# Ranking antibody variants against an acyl-CoA thioesterase

The target is an acyl-CoA thioesterase from Chitinophagaceae: MGRFEQLITVTEAHCDALQHVNNVVYVQWLQDIAAAHWNSKVPADINASVVWMLRKWEIEYKAQAFPDDVLRIDTWTGNHSAVTWDRHFTITRVVDNQTILTATSVWILIDQQIGKPKRIDEAILNVLA

The starting antibody Fv, numbered sequentially along each chain: VH: QVQLQESGPGLVKPSETLSLTCTVSGFSINLNLLHWVRQAPGKGLEWLGVIYGNVYSEYNTPFTSRLTISVDTSKNQFSLKLSSVTAADTAVYYCARLSSRDPDHWGQGTLVTVSS VL: EIVLTQSPDFQSVTPKEKVTITCRASQSVYKALHWYQQKPDQSPKLLIKHASNLESGIPSRFSGSGSGTDFTLTINSLEAEDAATYYCQQRLELPYTFGQGTKLEIK

Predicted structure:
Amino acid sequence: MGRFEQLITVTEAHCDALQHVNNVVYVQWLQDIAAAHWNSKVPADINASVVWMLRKWEIEYKAQAFPDDVLRIDTWTGNHSAVTWDRHFTITRVVDNQTILTATSVWILIDQQIGKPKRIDEAILNVLA
Amino acid sequence: QVQLQESGPGLVKPSETLSLTCTVSGFSINLNLLHWVRQAPGKGLEWLGVIYGNVYSEYNTPFTSRLTISVDTSKNQFSLKLSSVTAADTAVYYCARLSSRDPDHWGQGTLVTVSS
Amino acid sequence: EIVLTQSPDFQSVTPKEKVTITCRASQSVYKALHWYQQKPDQSPKLLIKHASNLESGIPSRFSGSGSGTDFTLTINSLEAEDAATYYCQQRLELPYTFGQGTKLEIK
């Protein structure tokens, strides 16, 4: 179903002095899984010709995560415009299915050669179909 | 009472697979991070890897091609398999629950010798 | 891959004396540094968690200090039963790593 997931074990490296995951670390994980999803599917020639630029994050932090928690990060694509594509995320703690975070991002497709927005055509859409 | 106990053959031939089992009591293994650590005779401690239920494992880099950690939740056991062993794999092997929030629990350790 | 270096490797000490053992990390581990005691033919025993938090049941003569890259384990009045090898361990990130060990013997 156009979904991609990864598991992460929380360590103290992810946490602040209060021993819970730093909110900025979640953002890094969201960017990492988005890149992993794209890279798992994209042909090398397409990947060399375009880059995704973040336009917007909307993030809701619903619960805290702690060292030794195992988290599942899920991501999937949503609606697209001529040059943007929405991406959705959830982070869930595996032991109790507690939702830790939900997020939506908007990404702009950029032609890597000229540095300007590029129309999302069928070739791009089919990468994650 | 939380207890961990290693078991398996004490002698393994070179190039074969070292196989150990940790039997756990006092907690459910599928909801805890569980570790393997070894110690060569006269040497220090070396972390091998961790498992969380049937869903997540991570291995120390030198072992990623040879090491498998697995669980059997029906027996409350988790296991270590190390393939293609050499004399350098001779060590005392420990299973452990290492937790940020709870006390450590270690097995008593089992010596595995790799020899012809 | 965080390397932990202990000093000294070996120390012969007199009962009742103060003993210090140091651990230096190759990069900051903040407070995620732990100390173990291991006696011959025994599994490691956790003494101190998070640089300075004494584990339940450990004698108060043991204490730990430090943060970042430099850490110290102190035994303030050494007892004969403290003859052992001591290891520092970082749990900041996987793989967890240990120092090479410090062996204490009683004169």

Every structure and every change in binding described here is computed, not measured.

## Step 1: light-chain L94->T

Q: Light-chain L94, in CDR-L3, only grazes target T11. How does a smaller, polar threonine fare?

A: Predicted affinity falls, and the starting design remains the incumbent. The variant has no reliable modelled pose, so contacts cannot explain the loss.

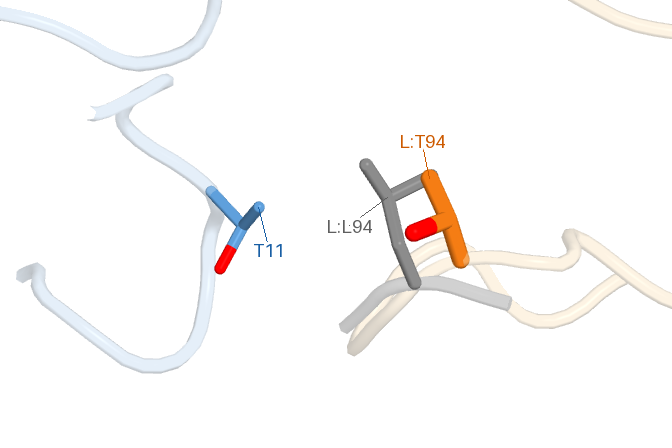
Light-chain L94->T beside target T11, with the old side chain gray, the new one orange and the target blue. Here and below, any dashes link polar atoms that lie close in one sampled model; a bond that most other predictions lack is treated as absent in the text.

## Step 2: light-chain L92->W

Q: Light-chain L92, in CDR-L3, rests against target E12 and A13, while its backbone hydrogen-bonds to their backbones and to T11. What does tryptophan do?

A: It is predicted to strengthen binding and is carried forward. Those contacts persist, and heavy-chain S100 gains a hydrogen bond to target D68. The broad ring probably covers the helical E12 and A13 more fully.

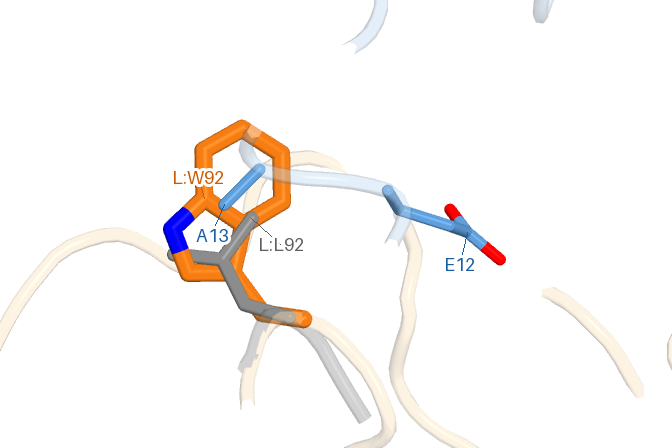
Light-chain L92->W with target E12 and A13.

## Step 3: light-chain W92->K

Q: Light-chain W92 lies over target E12 and A13, with backbone bonds along T11 to A13. What happens with lysine?

A: Predicted affinity falls sharply, so tryptophan stays. No dependable pose emerges, but a flexible, charged side chain plausibly lacks the packing surface of leucine or tryptophan.

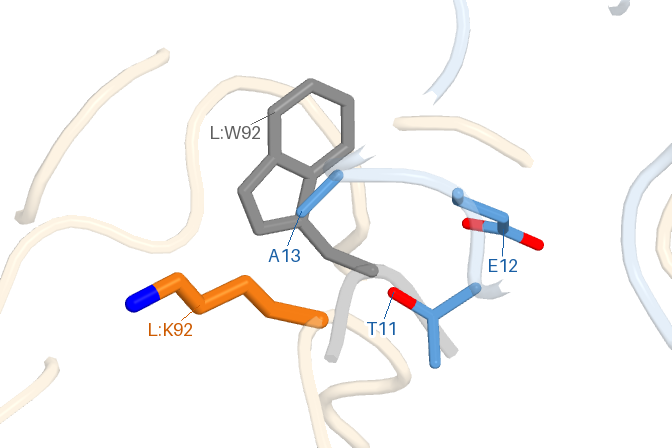
Light-chain W92->K with target T11, E12 and A13.

## Step 4: heavy-chain S100->G

Q: Heavy-chain S100, in CDR-H3, hydrogen-bonds through its hydroxyl to target D68 and the P67 backbone, and through its own backbone to D68. What if it becomes glycine?

A: The mutation is predicted to weaken binding and is dropped. Only the backbone bond to target D68 survives, suggesting that the side chain's polar contacts contribute.

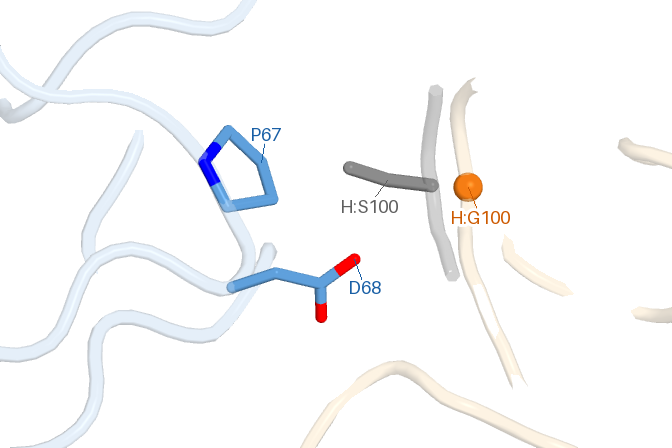
Heavy-chain S100->G with target P67 and D68.

## Step 5: heavy-chain L98->E

Q: Heavy-chain L98, in CDR-H3, makes marginal contact with target D68. How does glutamate compare?

A: Predicted affinity falls steeply, and leucine stays. The complex cannot be placed with confidence, though repulsion between glutamate and the acidic target D68 is a reasonable guess at the cause.

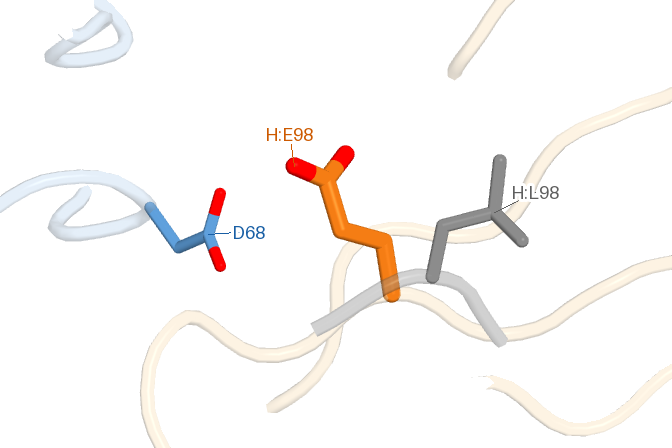
Heavy-chain L98->E, overlaid on the incumbent's pose, with target D68.

## Step 6: heavy-chain Y56->Q/L98->K

Q: Heavy-chain Y56, in CDR-H2, leans on target strand residues L7 and T9, while heavy-chain L98 skims target D68. What do glutamine and lysine do together?

A: Predicted affinity is about level, and the incumbent stands. Q56 touches only target L7, K98 makes no lasting contact, and light-chain L94 settles against target T11. The mutations may each be neutral or may offset one another.

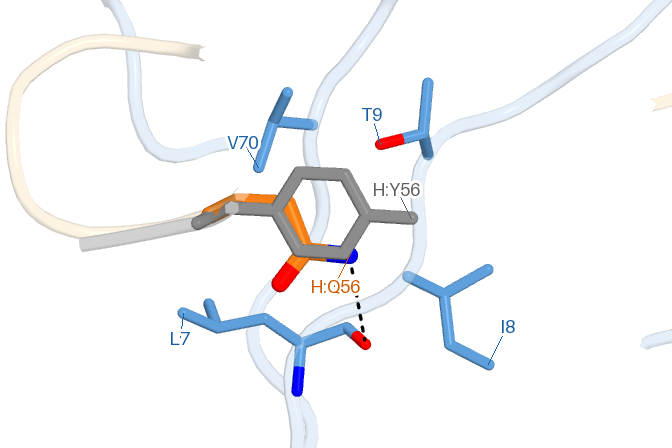
Heavy-chain Y56->Q with target L7, I8, T9 and V70.

## Step 7: heavy-chain L98->G

Q: Heavy-chain L98 hardly reaches target D68. What follows from removing its side chain?

A: Glycine is predicted to weaken binding and is not kept. It has no stable target contact, although heavy-chain R101 now meets target F66. Contacts explain little here; a side chain at 98 may help hold the loop's shape.

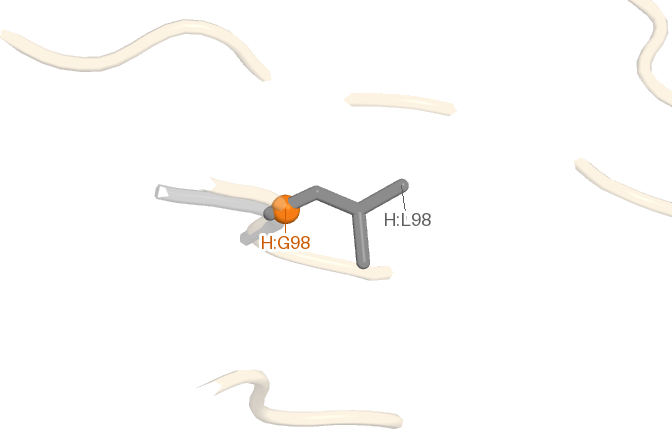
Heavy-chain L98->G, with no target residue near enough to draw.

## Step 8: heavy-chain Y52->W

Q: Heavy-chain Y52, in CDR-H2, sits against target V70 and V94. How does a larger aromatic ring fare on this hydrophobic patch?

A: Predicted affinity falls, so tyrosine remains. Tryptophan keeps those contacts and also reaches target V95, which does not account for the loss. Its bulk may fit less comfortably.

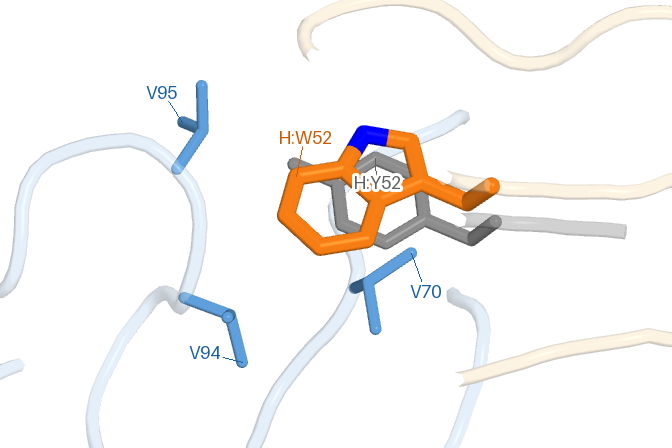
Heavy-chain Y52->W with target V70, V94 and V95.

## Step 9: heavy-chain Y56->N

Q: Heavy-chain Y56 lies across target L7 and T9. What does a short amide do in its place?

A: Asparagine is predicted to strengthen binding and joins the incumbent. It still touches target L7 and now hydrogen-bonds to T9, as does heavy-chain E58. Light-chain L94 packs against target T9 and T11, while heavy-chain V55 loses target L7. The compact amide likely suits the threonine hydroxyl and lets neighbours approach.

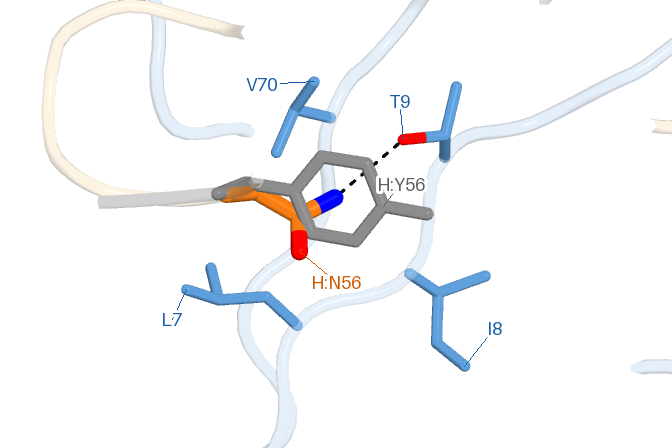
Heavy-chain Y56->N with target L7, I8, T9 and V70.

## Step 10: light-chain Y96->S

Q: Light-chain Y96, in CDR-L3, just brushes target D68. What happens when serine replaces it?

A: Predicted affinity hardly moves, and the incumbent keeps tyrosine. Serine makes no persistent target contact, so the ring's glancing touch seems to add little.

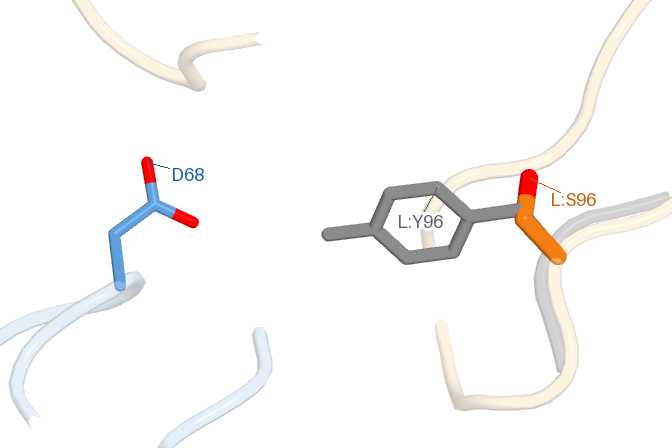
Light-chain Y96->S with target D68.

## Step 11: light-chain L94->Y

Q: Light-chain L94 now rests on target T9 and T11. How does tyrosine compare?

A: Predicted affinity rises, making this the incumbent. Tyrosine covers the same threonines, perhaps more fully with its flat ring. Elsewhere, heavy-chain V55 regains target L7, heavy-chain S100 hydrogen-bonds to the target P67 backbone, and heavy-chain E58 loses its bond to target T9.

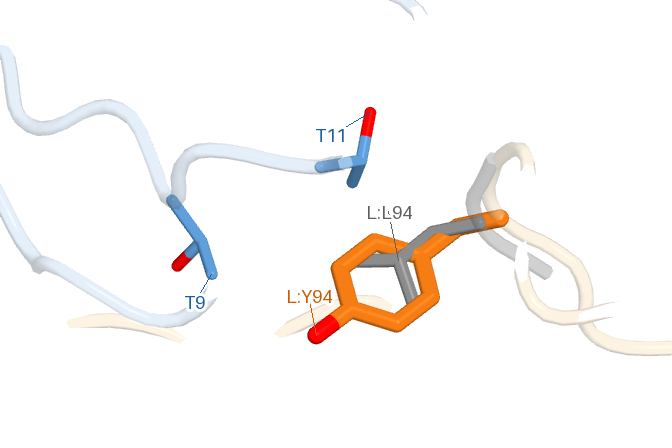
Light-chain L94->Y with target T9 and T11.

## Step 12: heavy-chain L31->K / light-chain R91->G

Q: Heavy-chain L31, in CDR-H1, contacts target V95, and light-chain R91, in CDR-L3, grazes target E12. What comes of changing them to lysine and glycine?

A: The pair is predicted to strengthen binding, and both are carried forward. K31 still meets V95, and G91 still grazes E12. The hydroxyl of heavy-chain S100 switches from target P67 and D68 to E12. Removing arginine may make room for that shift, but neither mutation is tested alone.

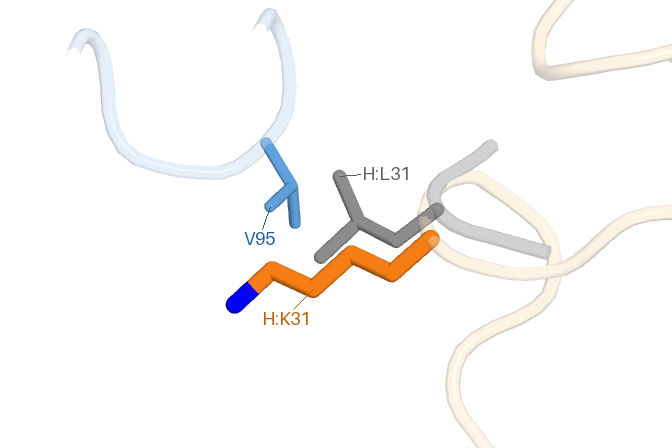
Heavy-chain L31->K with target V95.

## Step 13: heavy-chain S100->H

Q: Heavy-chain S100 now touches and hydrogen-bonds to target E12, with its backbone bonded to D68. What does histidine change?

A: Predicted affinity holds roughly steady, so serine stays. Histidine keeps those contacts, hydrogen-bonds to target Q19 and packs against P67, but light-chain H50 loses its bond to target E12. The gains and the loss may cancel.

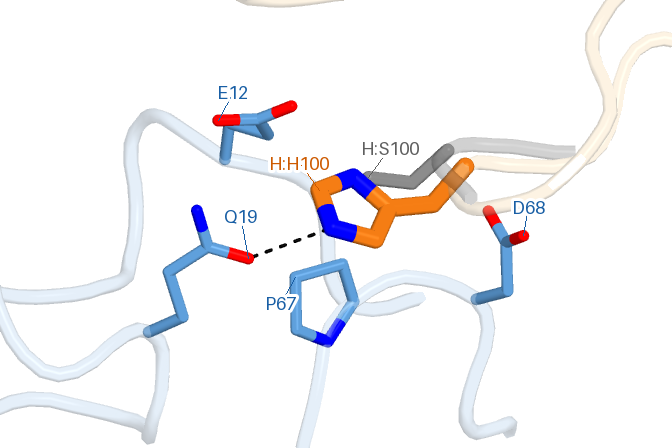
Heavy-chain S100->H with target E12, Q19, P67 and D68.

## Step 14: light-chain Y30->S/Y94->R

Q: Light-chain Y30, in CDR-L1, lightly touches target A17, while light-chain Y94 covers target T9 and T11. How do serine and arginine fare?

A: Together they are predicted to weaken binding, and both tyrosines stay. S30 has no stable contact, and R94 trades the threonine packing for a salt bridge to target D68. That trade may be unfavourable, though the effect of S30 cannot be separated from it.

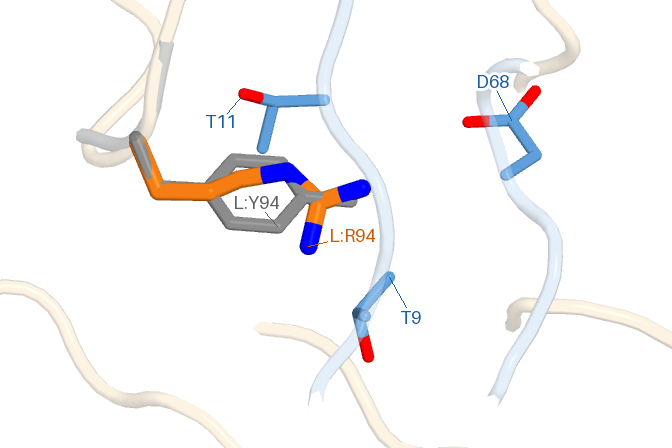
Light-chain Y94->R with target T9, T11 and D68.

## Step 15: light-chain A32->D

Q: Light-chain A32, in CDR-L1, sits against target E12. What is the effect of aspartate?

A: A large fall in predicted affinity leaves alanine in place. No trustworthy pose is found, but the mutation probably crowds a negative charge against the target glutamate.

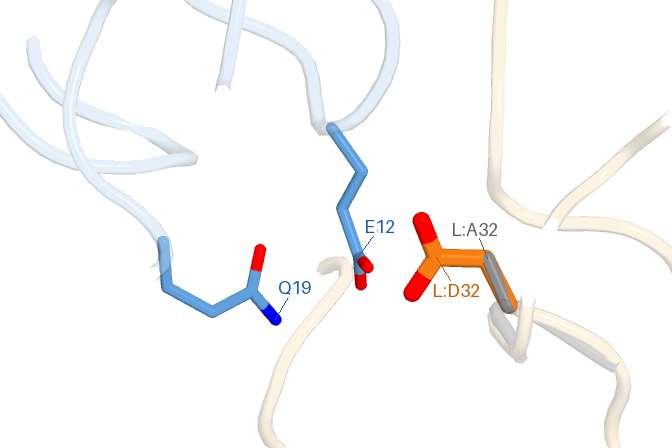
Light-chain A32->D, overlaid on the incumbent's pose, with target E12 and Q19.

## Step 16: heavy-chain K31->A

Q: Heavy-chain K31 lies against target V95. What if it is trimmed to alanine?

A: Predicted affinity is essentially unchanged, and lysine stays. Alanine scarcely reaches V95, suggesting that this contact matters little.

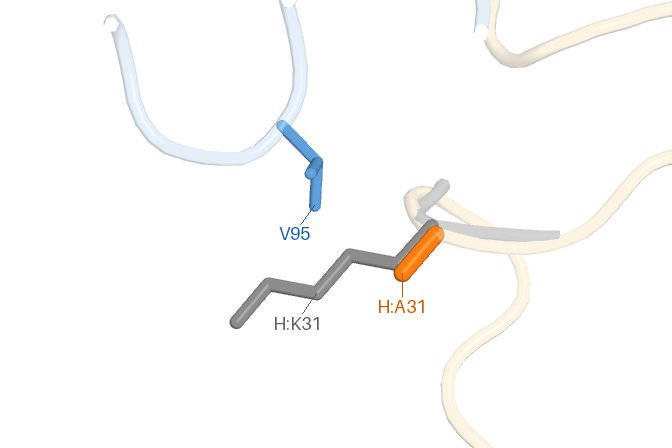
Heavy-chain K31->A with target V95.

## The overall best design

The last incumbent carries heavy-chain L31->K/Y56->N and light-chain R91->G/L92->W/L94->Y, and its predicted affinity is far above that of the start. Its interface is modelled with confidence.

Its sequence: VH: QVQLQESGPGLVKPSETLSLTCTVSGFSINKNLLHWVRQAPGKGLEWLGVIYGNVNSEYNTPFTSRLTISVDTSKNQFSLKLSSVTAADTAVYYCARLSSRDPDHWGQGTLVTVSS VL: EIVLTQSPDFQSVTPKEKVTITCRASQSVYKALHWYQQKPDQSPKLLIKHASNLESGIPSRFSGSGSGTDFTLTINSLEAEDAATYYCQQGWEYPYTFGQGTKLEIK

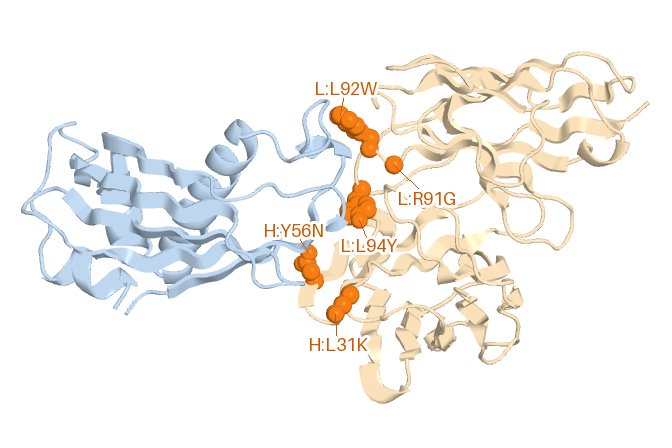
The final complex, with the target pale blue, the binder pale orange and side chains that differ from the start as orange spheres.

## What this target wants from a binder

The predictions favor aromatic side chains in CDR-L3: tryptophan at light-chain 92 over target E12 and A13, and tyrosine at light-chain 94 over target T9 and T11. At heavy-chain 56 they favor a short amide that hydrogen-bonds to target T9, and at heavy-chain 52, tyrosine over tryptophan against target V70 and V94. Heavy-chain 100 does best with a hydrogen-bonding side chain, serine or histidine, while its backbone holds target D68. Heavy-chain 31 and light-chain 96 appear to tolerate smaller residues.

The predictions most strongly disfavor lysine at light-chain 92 and acidic residues at light-chain 32 or heavy-chain 98, beside target E12 and D68. They also disfavor glycine at heavy-chain 98 or 100, and threonine at light-chain 94.